# Variants of a nanobody designed against FliS

The target is the flagellar secretion chaperone FliS from Gammaproteobacteria.

Target sequence: MSVRGAAAYQKVGTQSGAEFATPHRLIQMLLEGALEKMVIAKSHLQRNDIQGKGENINWAIRIIGGLQASIDKDKGGEVAETLASLYNYIVTRLSEANSENDISKIDESIAIIHNIKDGWDGISEEADKIHHQQSSQGE

Starting nanobody, numbered sequentially along the chain: QLQLVESGGGLVQAGGSMRLSCAASGSISKLIMGWHRQAPGKQRELVAAIVYEYTRYDDSVKGRFTISRDNTKNTVYLQMNSLKVEDTAVYYCARIAFMGLGYYVYWGQGTQVTVSS

A model of the two together, with the target as the first chain:
């Protein structure tokens, strides 16, 4: 029953706000969500709104924690292990930023997530090919 | 390996409501979970996803469908309101595993939802 593979839905080309419905896009949306929460938290901190900063940092930590927990290290090897370490580092830095009200740690975390997202976005066609092959084989 | 079993599908009249359940064989509390659907003659598409309390929806179901989960029962739900004939599909519970350079999707068996006019 669990052996039924997933057919990756492939669409060539994207339009702003219209393209989704794939697991690749879902991960893009989660990275975007984490970035959004961190940017909002930074804005709140700049206005001395400590409660708004904390709420948004906590959301970012939850999203990033979910990304980390969903890494398959056995199938992803060294790249997956490196990514897991980066997410763990970001969670730690955001926790510190939250307790210390430290914008520089928020900025660092944004930069790291932005690099991860850029890499993910840049392999969208390749990621679909890898996913399709792995889903048909990864039973 | 995490096993996913969907239930709750069936026949429903347009405008009606239905709740799907997905029982997992282990903890899902930190995982990225989702519901996908495959209508006849169409490709499988993601309709809703959840990580912790953070949710995302396809535009075609936003405002009508709600994904949720009960971590004590290791169960994911999809509440479907204001159902339309075009919501007719096999609905699949899924766990999405992220690998840095790609992903796997771990599927349940699916449950049929048929919306009649």
């Amino acid at each position: 029953m669990s052996v039924r593979g997933a057919a990756a839905y492939q669409k060539v080309g994207t339009q702003s706000g219209a393209e989704f419905a794939t697991p690749h896009r879902l991960i893009q949306m989660l990275l975007e969500g984490a970035l959004e929460k961190m940017v909002i938290a930074k804005s709140h901190l700049q206005r001395n709104d400590i409660q708004g900063k904390g709420e948004n940092i906590n959301w970012a930590i939850r999203i990033i924690g979910g990304l980390q927990a969903s890494i398959d290290k056995d199938k992803g090897g060294e790249v997956a292990e490196t990514l897991a370490s980066l997410y763990n580092y970001i969670v730690t830095r955001l926790s510190e930023a939250n307790s210390e009200n430290d914008i520089s740690k928020i900025d660092e975390s944004i930069a790291i997530i932005h690099n991860i997202k850029d890499g993910w976005d840049g392999i969208s066609e390749e990621a679909d090919k890898i996913h399709h092959q792995q889903s048909s084989q990864g039973e | 390996q995490l096993q996913l079993v969907e239930s709750g599908g069936g026949l429903v009249q347009a405008g009606g409501s239905m709740r799907l359940s997905c029982a997992a064989s282990g903890s899902i509390s930190k995982l990225i979970m989702g519901w996908h659907r495959q209508a006849p003659g169409k490709q499988r598409e993601l309709v809703a996803a959840i990580v912790y309390e953070y949710t995302r929806y396809d535009d075609s179901v936003k405002g009508r469908f709600t994904i949720s989960r009960d971590n004590t029962k290791n169960t994911v739900y999809l509440q479907m309101n204001s159902l339309k004939v075009e919501d007719t599909a096999v609905y699949y519970c899924a766990r999405i595993a992220f690998m840095g350079l790609g992903y796997y999707v771990y599927w349940g068996q699916g449950t049929q939802v048929t919306v009649s006019s």

All structures and binding outcomes here are computational predictions, not measurements.

## 1. I32N and Y106H

Together, I32N in CDR1 and Y106H in CDR3 are expected to reduce affinity. In the parent sequence, binder I32 lies against target L30, G66, L67 and S70, while binder Y106 hydrogen-bonds to target K75. The model cannot place the variant reliably. A polar amide probably suits the leucine-lined patch poorly, but either replacement could be responsible.

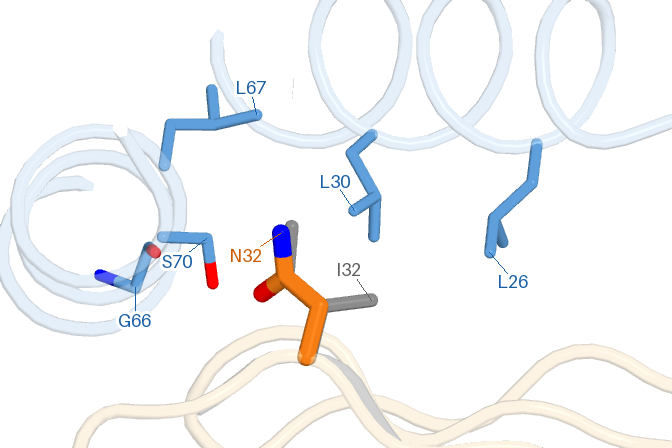
I32N overlaid on the parent's pose near target L30, G66, L67 and S70, with the old side chain gray, the new one orange and target residues blue. Dashes in these pictures mark polar contacts in a single prediction; the text goes by what most predictions agree on, which may be fewer bonds.

## 2. E53V and Y106F

The variant carrying E53V in CDR2 and Y106F comes out behind in the prediction. It has no dependable pose, so the explanation rests on the parent sequence, where binder E53 leans on target W59. Valine shortens that side chain and removes its charge, while Y106F deletes the hydroxyl that presumably bonds to target K75.

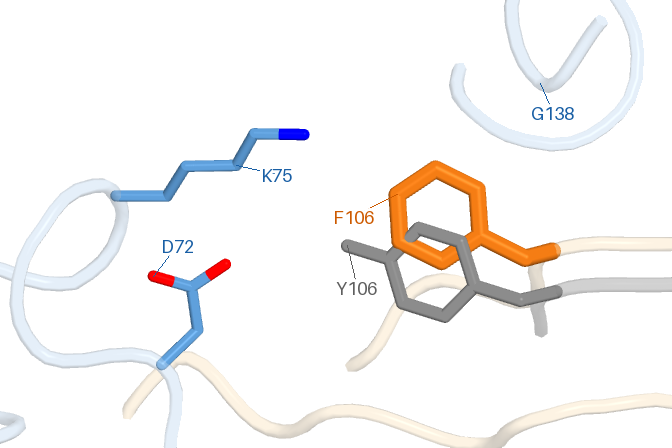
Y106F beside target D72, K75 and G138.

## 3. Y103L

On its own, Y103L in CDR3 is predicted to be deleterious. The tyrosine sits among target P23, H24, W120 and H131, with a backbone hydrogen bond to H131. With leucine, the binding mode becomes uncertain, suggesting that hydrophobicity alone cannot stand in for the broad phenolic ring.

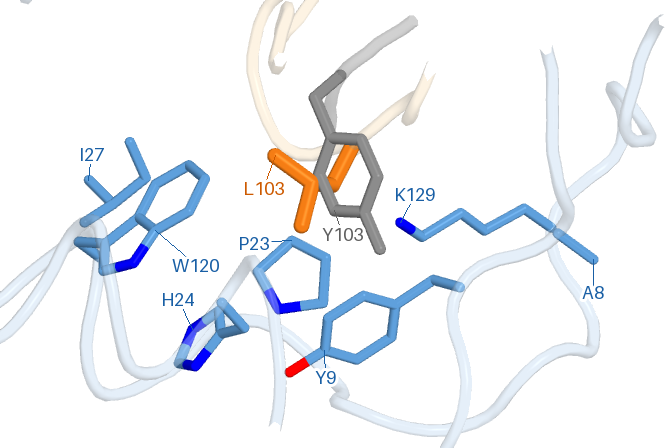
Y103L among target P23, H24, I27 and W120.

## 4. L101T

The CDR3 replacement L101T is predicted to be neutral and is not kept. Leucine rests against target V79, whereas threonine only grazes target V79 and I123. Elsewhere, binder D59 picks up target S16. The leucine's contact seems to contribute little.

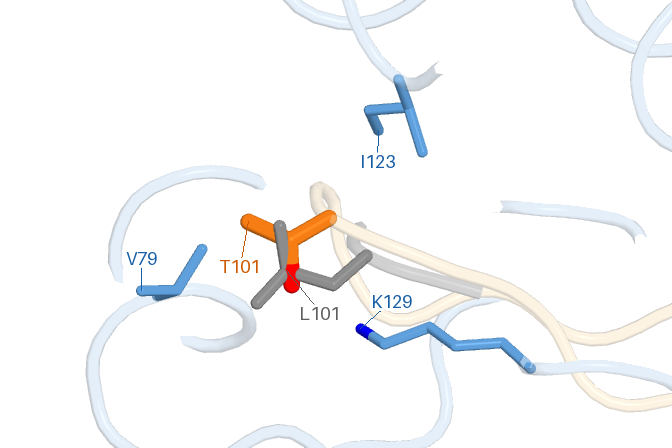
L101T near target V79, I123 and K129.

## 5. E53D and Y103A

With E53D and Y103A, the nanobody is less likely to bind, by the model. No convincing complex emerges. Aspartate keeps the charge beside target W59 but has less reach, and alanine removes the ring that meets target P23, H24 and W120. Given variant 3, losing that ring may be explanation enough.

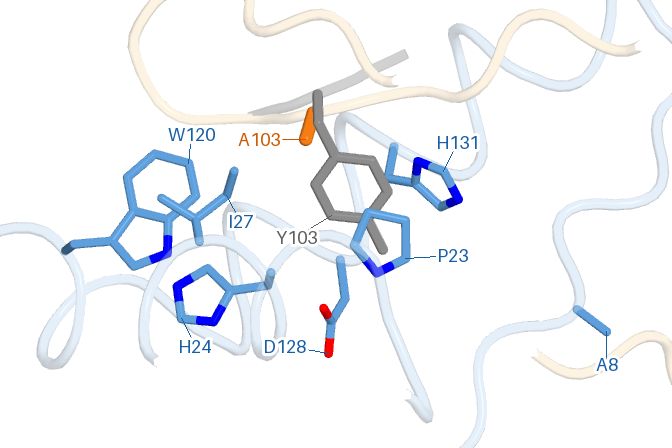
Y103A with target P23, H24, W120 and H131.

## 6. E53W and Y103L

Combining E53W with Y103L is expected to give a weaker binder. Tryptophan could in principle stack against target W59, the glutamate's neighbor, but the pose is too uncertain to tell. It does not rescue Y103L, which is already unfavorable alone.

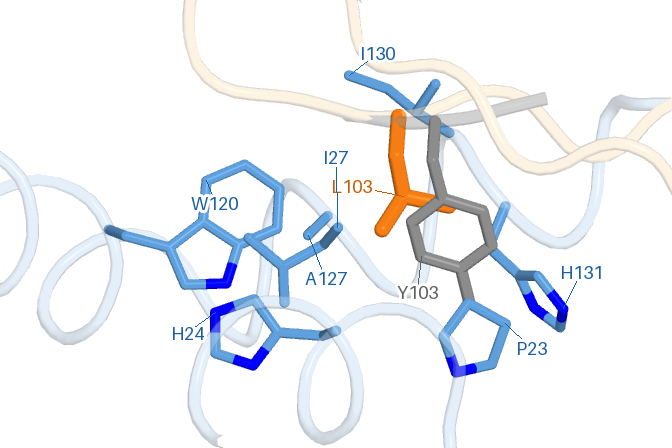
Y103L in this variant, alongside target P23, H24, W120 and H131.

## 7. R56N and G102Y

The prediction puts R56N in CDR2 with G102Y in CDR3 behind the parent sequence. Originally, binder R56 lies along target M29, and binder G102 just brushes target W120 and I130. Asparagine may be too short and polar for the methionine, or tyrosine may crowd the loop. Without a trustworthy pose, both remain conjecture.

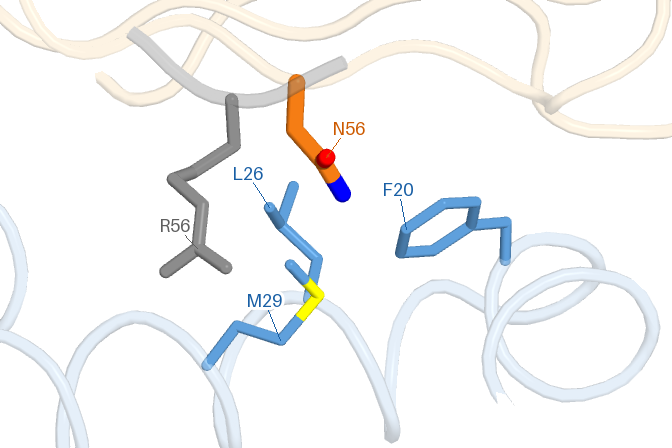
R56N near target F20, L26 and M29.

## 8. R95V and F98K

R95V and F98K, both in CDR3, are together expected to reduce affinity. Binder R95 only skims target A69 and S70, but binder F98 nestles against target I27, S70, Y87 and W120, and its backbone pairs with that of target S70 and D72. The variant's placement is unresolved. Putting a charge in this largely hydrophobic pocket is a plausible cause, though not an isolated one.

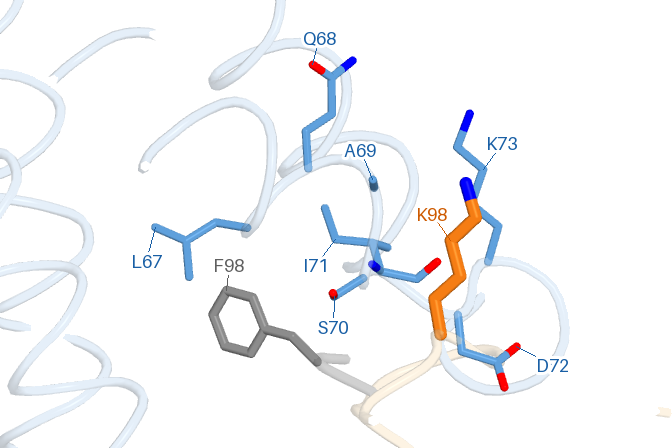
F98K overlaid on the parent's pose, near target L67, S70, I71 and D72.

## 9. K30Y

K30Y in CDR1 makes binding less likely, by the model. The lysine makes only glancing contact with target G66, A69 and S70, yet the tyrosine variant cannot be positioned with confidence. The contacts do not explain this result, and the starting design remains the parent sequence.

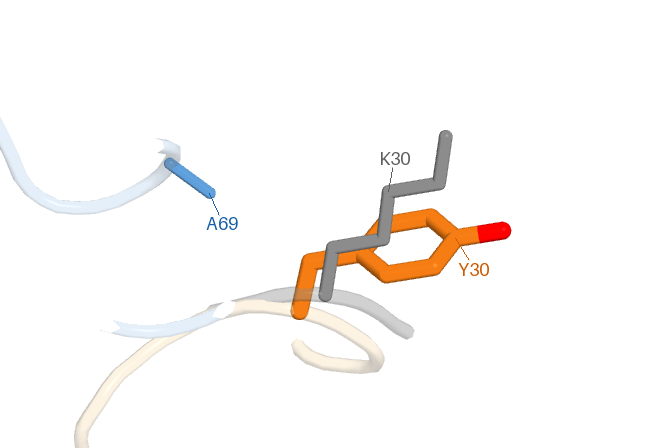
K30Y beside target A69.

## 10. F98L

F98L is expected to enhance affinity greatly, and this variant becomes the parent sequence. Leucine keeps the contacts with target I27 and S70 and the backbone hydrogen bonds to target S70 and D72, while trading target Y87 and W120 for L67 and I71. Binder K30 also settles against target A69, and binder L101 against target I123. The smaller, branched side chain probably fits this pocket better than a rigid ring while keeping it nonpolar.

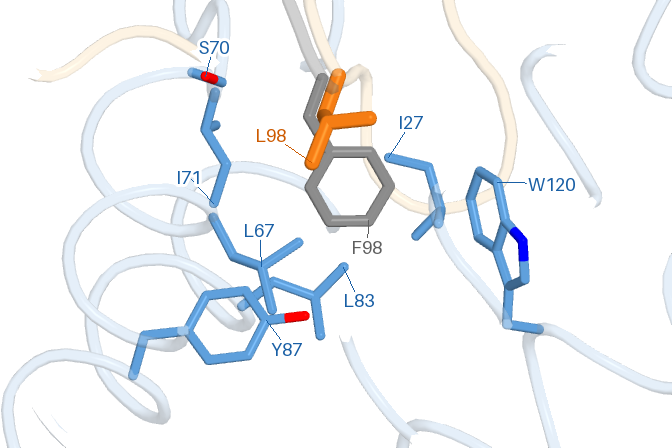
F98L surrounded by target I27, L67, S70, I71, Y87 and W120.

## 11. L101W and V105E

The CDR3 pair L101W and V105E comes out level in the prediction and is not carried forward. Where leucine touches target I123, tryptophan also reaches V79, L83, I116, G119 and W120. Binder E105 meets target P23 just as valine does. Either the extra surface adds little, in keeping with variant 4, or the glutamate offsets it.

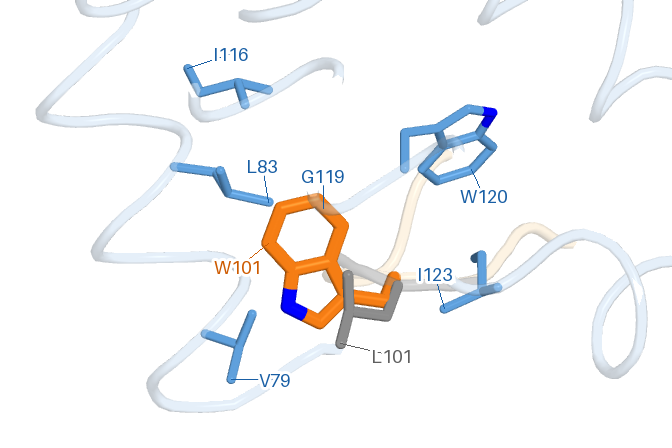
L101W against target V79, L83, I116, G119, W120 and I123.

## 12. E53M and Y106S

The variant with E53M and Y106S is expected to be a much weaker binder. Methionine still touches target W59 but cannot form the salt bridge that binder E53 now makes with target R62. Serine loses the hydrogen bond to target K75 and finds no lasting partner. Binder Y104 gains packing and a hydrogen bond with target D72, apparently too little to compensate.

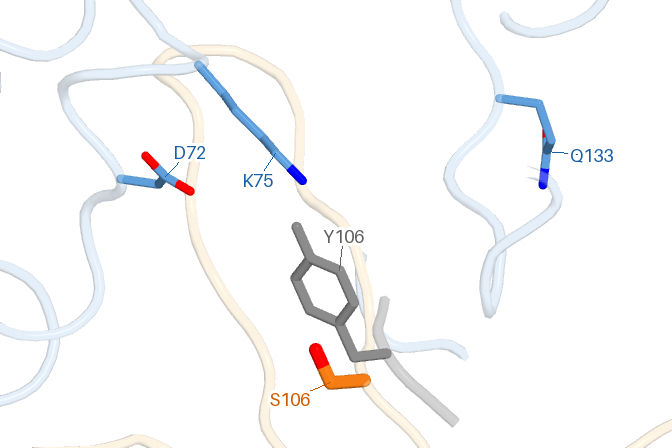
Y106S near target D72, K75 and Q133.

## 13. I32H and V105Q

I32H with V105Q is predicted to be strongly deleterious. In the parent sequence, binder I32 meets target L30, L67 and S70, and binder V105 meets target P23. The variant has no reliable binding mode. Since binder position 105 accepts glutamate in variant 11, suspicion falls mainly on the polar histidine facing the leucines.

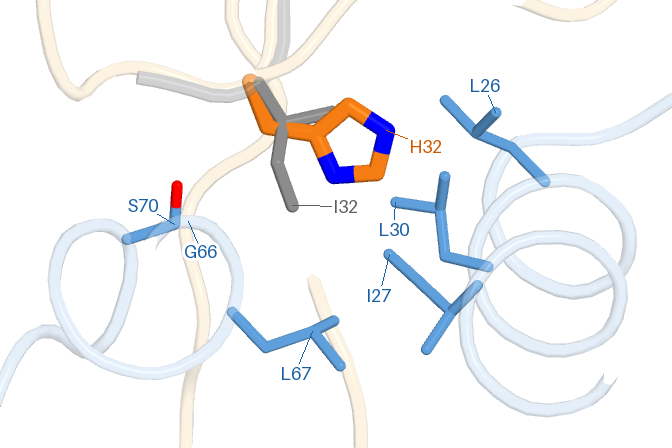
I32H overlaid on the parent's pose, near target L30, G66, L67 and S70.

## 14. A97S and M99T

A97S and M99T in CDR3 are together predicted to be beneficial, and both enter the parent sequence. Serine, like alanine, only lightly touches target S70 and D72. Threonine retains methionine's contact with target K75 and adds G76, although the contacts from binder K30 to target A69 and binder L101 to target I123 lapse. Small polar residues may suit this polar stretch, but their contributions cannot be separated.

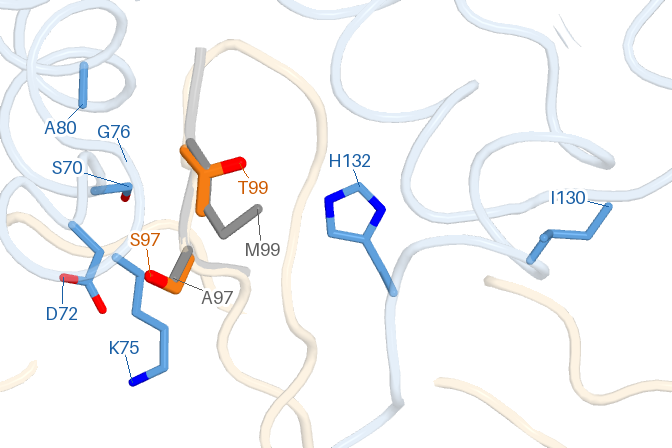
M99T and A97S beside target S70, D72, K75 and G76.

## 15. I32P and L101I

With I32P and L101I, the design comes out far behind in the prediction. Binder I101 preserves the contact with target V79, but proline loses target L67 and the backbone hydrogen bond to target S70. The pose shifts: binder framework residue L46 loses its packing and backbone bond with target A21, and binder L98 exchanges target L67 for W120. Proline, which lacks an amide hydrogen, is the likelier cause.

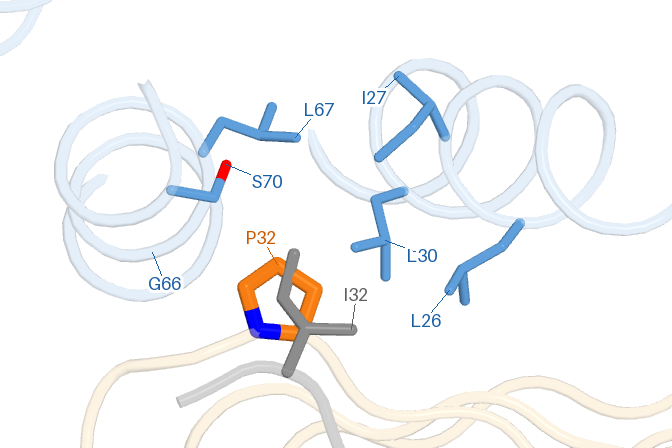
I32P with target L30, G66, L67 and S70.

## 16. Y52D and R56L

The CDR2 replacements Y52D and R56L are expected to enhance affinity, and both are kept. Aspartate stays against target R62, where its charge may help, though no salt bridge is seen. Leucine keeps target M29 and adds L30, plausibly matching that nonpolar surface better than arginine. As the pose shifts, binder L46 gains target F20 and binder I32 loses target G66. Neither replacement can be credited alone.

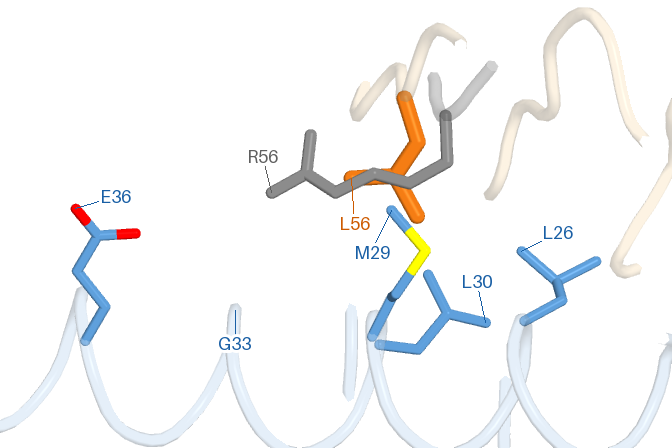
R56L near target L26, M29, L30 and G33.

## What the predictions favor

The best design is variant 16, which carries Y52D, R56L, A97S, F98L and M99T. It has a confidently modelled interface and is expected to be a much stronger binder than the start.

Final sequence: QLQLVESGGGLVQAGGSMRLSCAASGSISKLIMGWHRQAPGKQRELVAAIVDEYTLYDDSVKGRFTISRDNTKNTVYLQMNSLKVEDTAVYYCARISLTGLGYYVYWGQGTQVTVSS

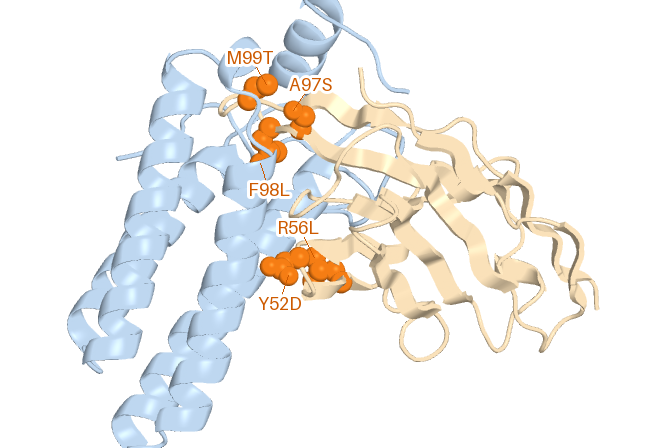
The final complex, with FliS pale blue, the nanobody pale orange and side chains that differ from the start as orange spheres.

The predictions favor aliphatic side chains against the target's hydrophobic helical face. The clearest case is leucine at binder position 98, touching target I27, L67 and I71 while its backbone pairs with target S70 and D72. Tyrosine at binder position 103 is preferred to leucine against target P23, H24 and W120.

Paired replacements give less direct support to binder I32 and L56 against target L30, acidic residues at binder positions 52 and 53 beside target R62, and small polar residues at binder positions 97 and 99. Binder Y106 also seems worth retaining, although its bond to target K75 is not evident in the final complex.

The changes to avoid in the binder, by the model, are tyrosine at 30 and loss of the ring at 103, and probably polar residues or proline at 32 and lysine at 98. Binder position 101 appears permissive, and the variant that enlarges its contact surface brings no predicted gain.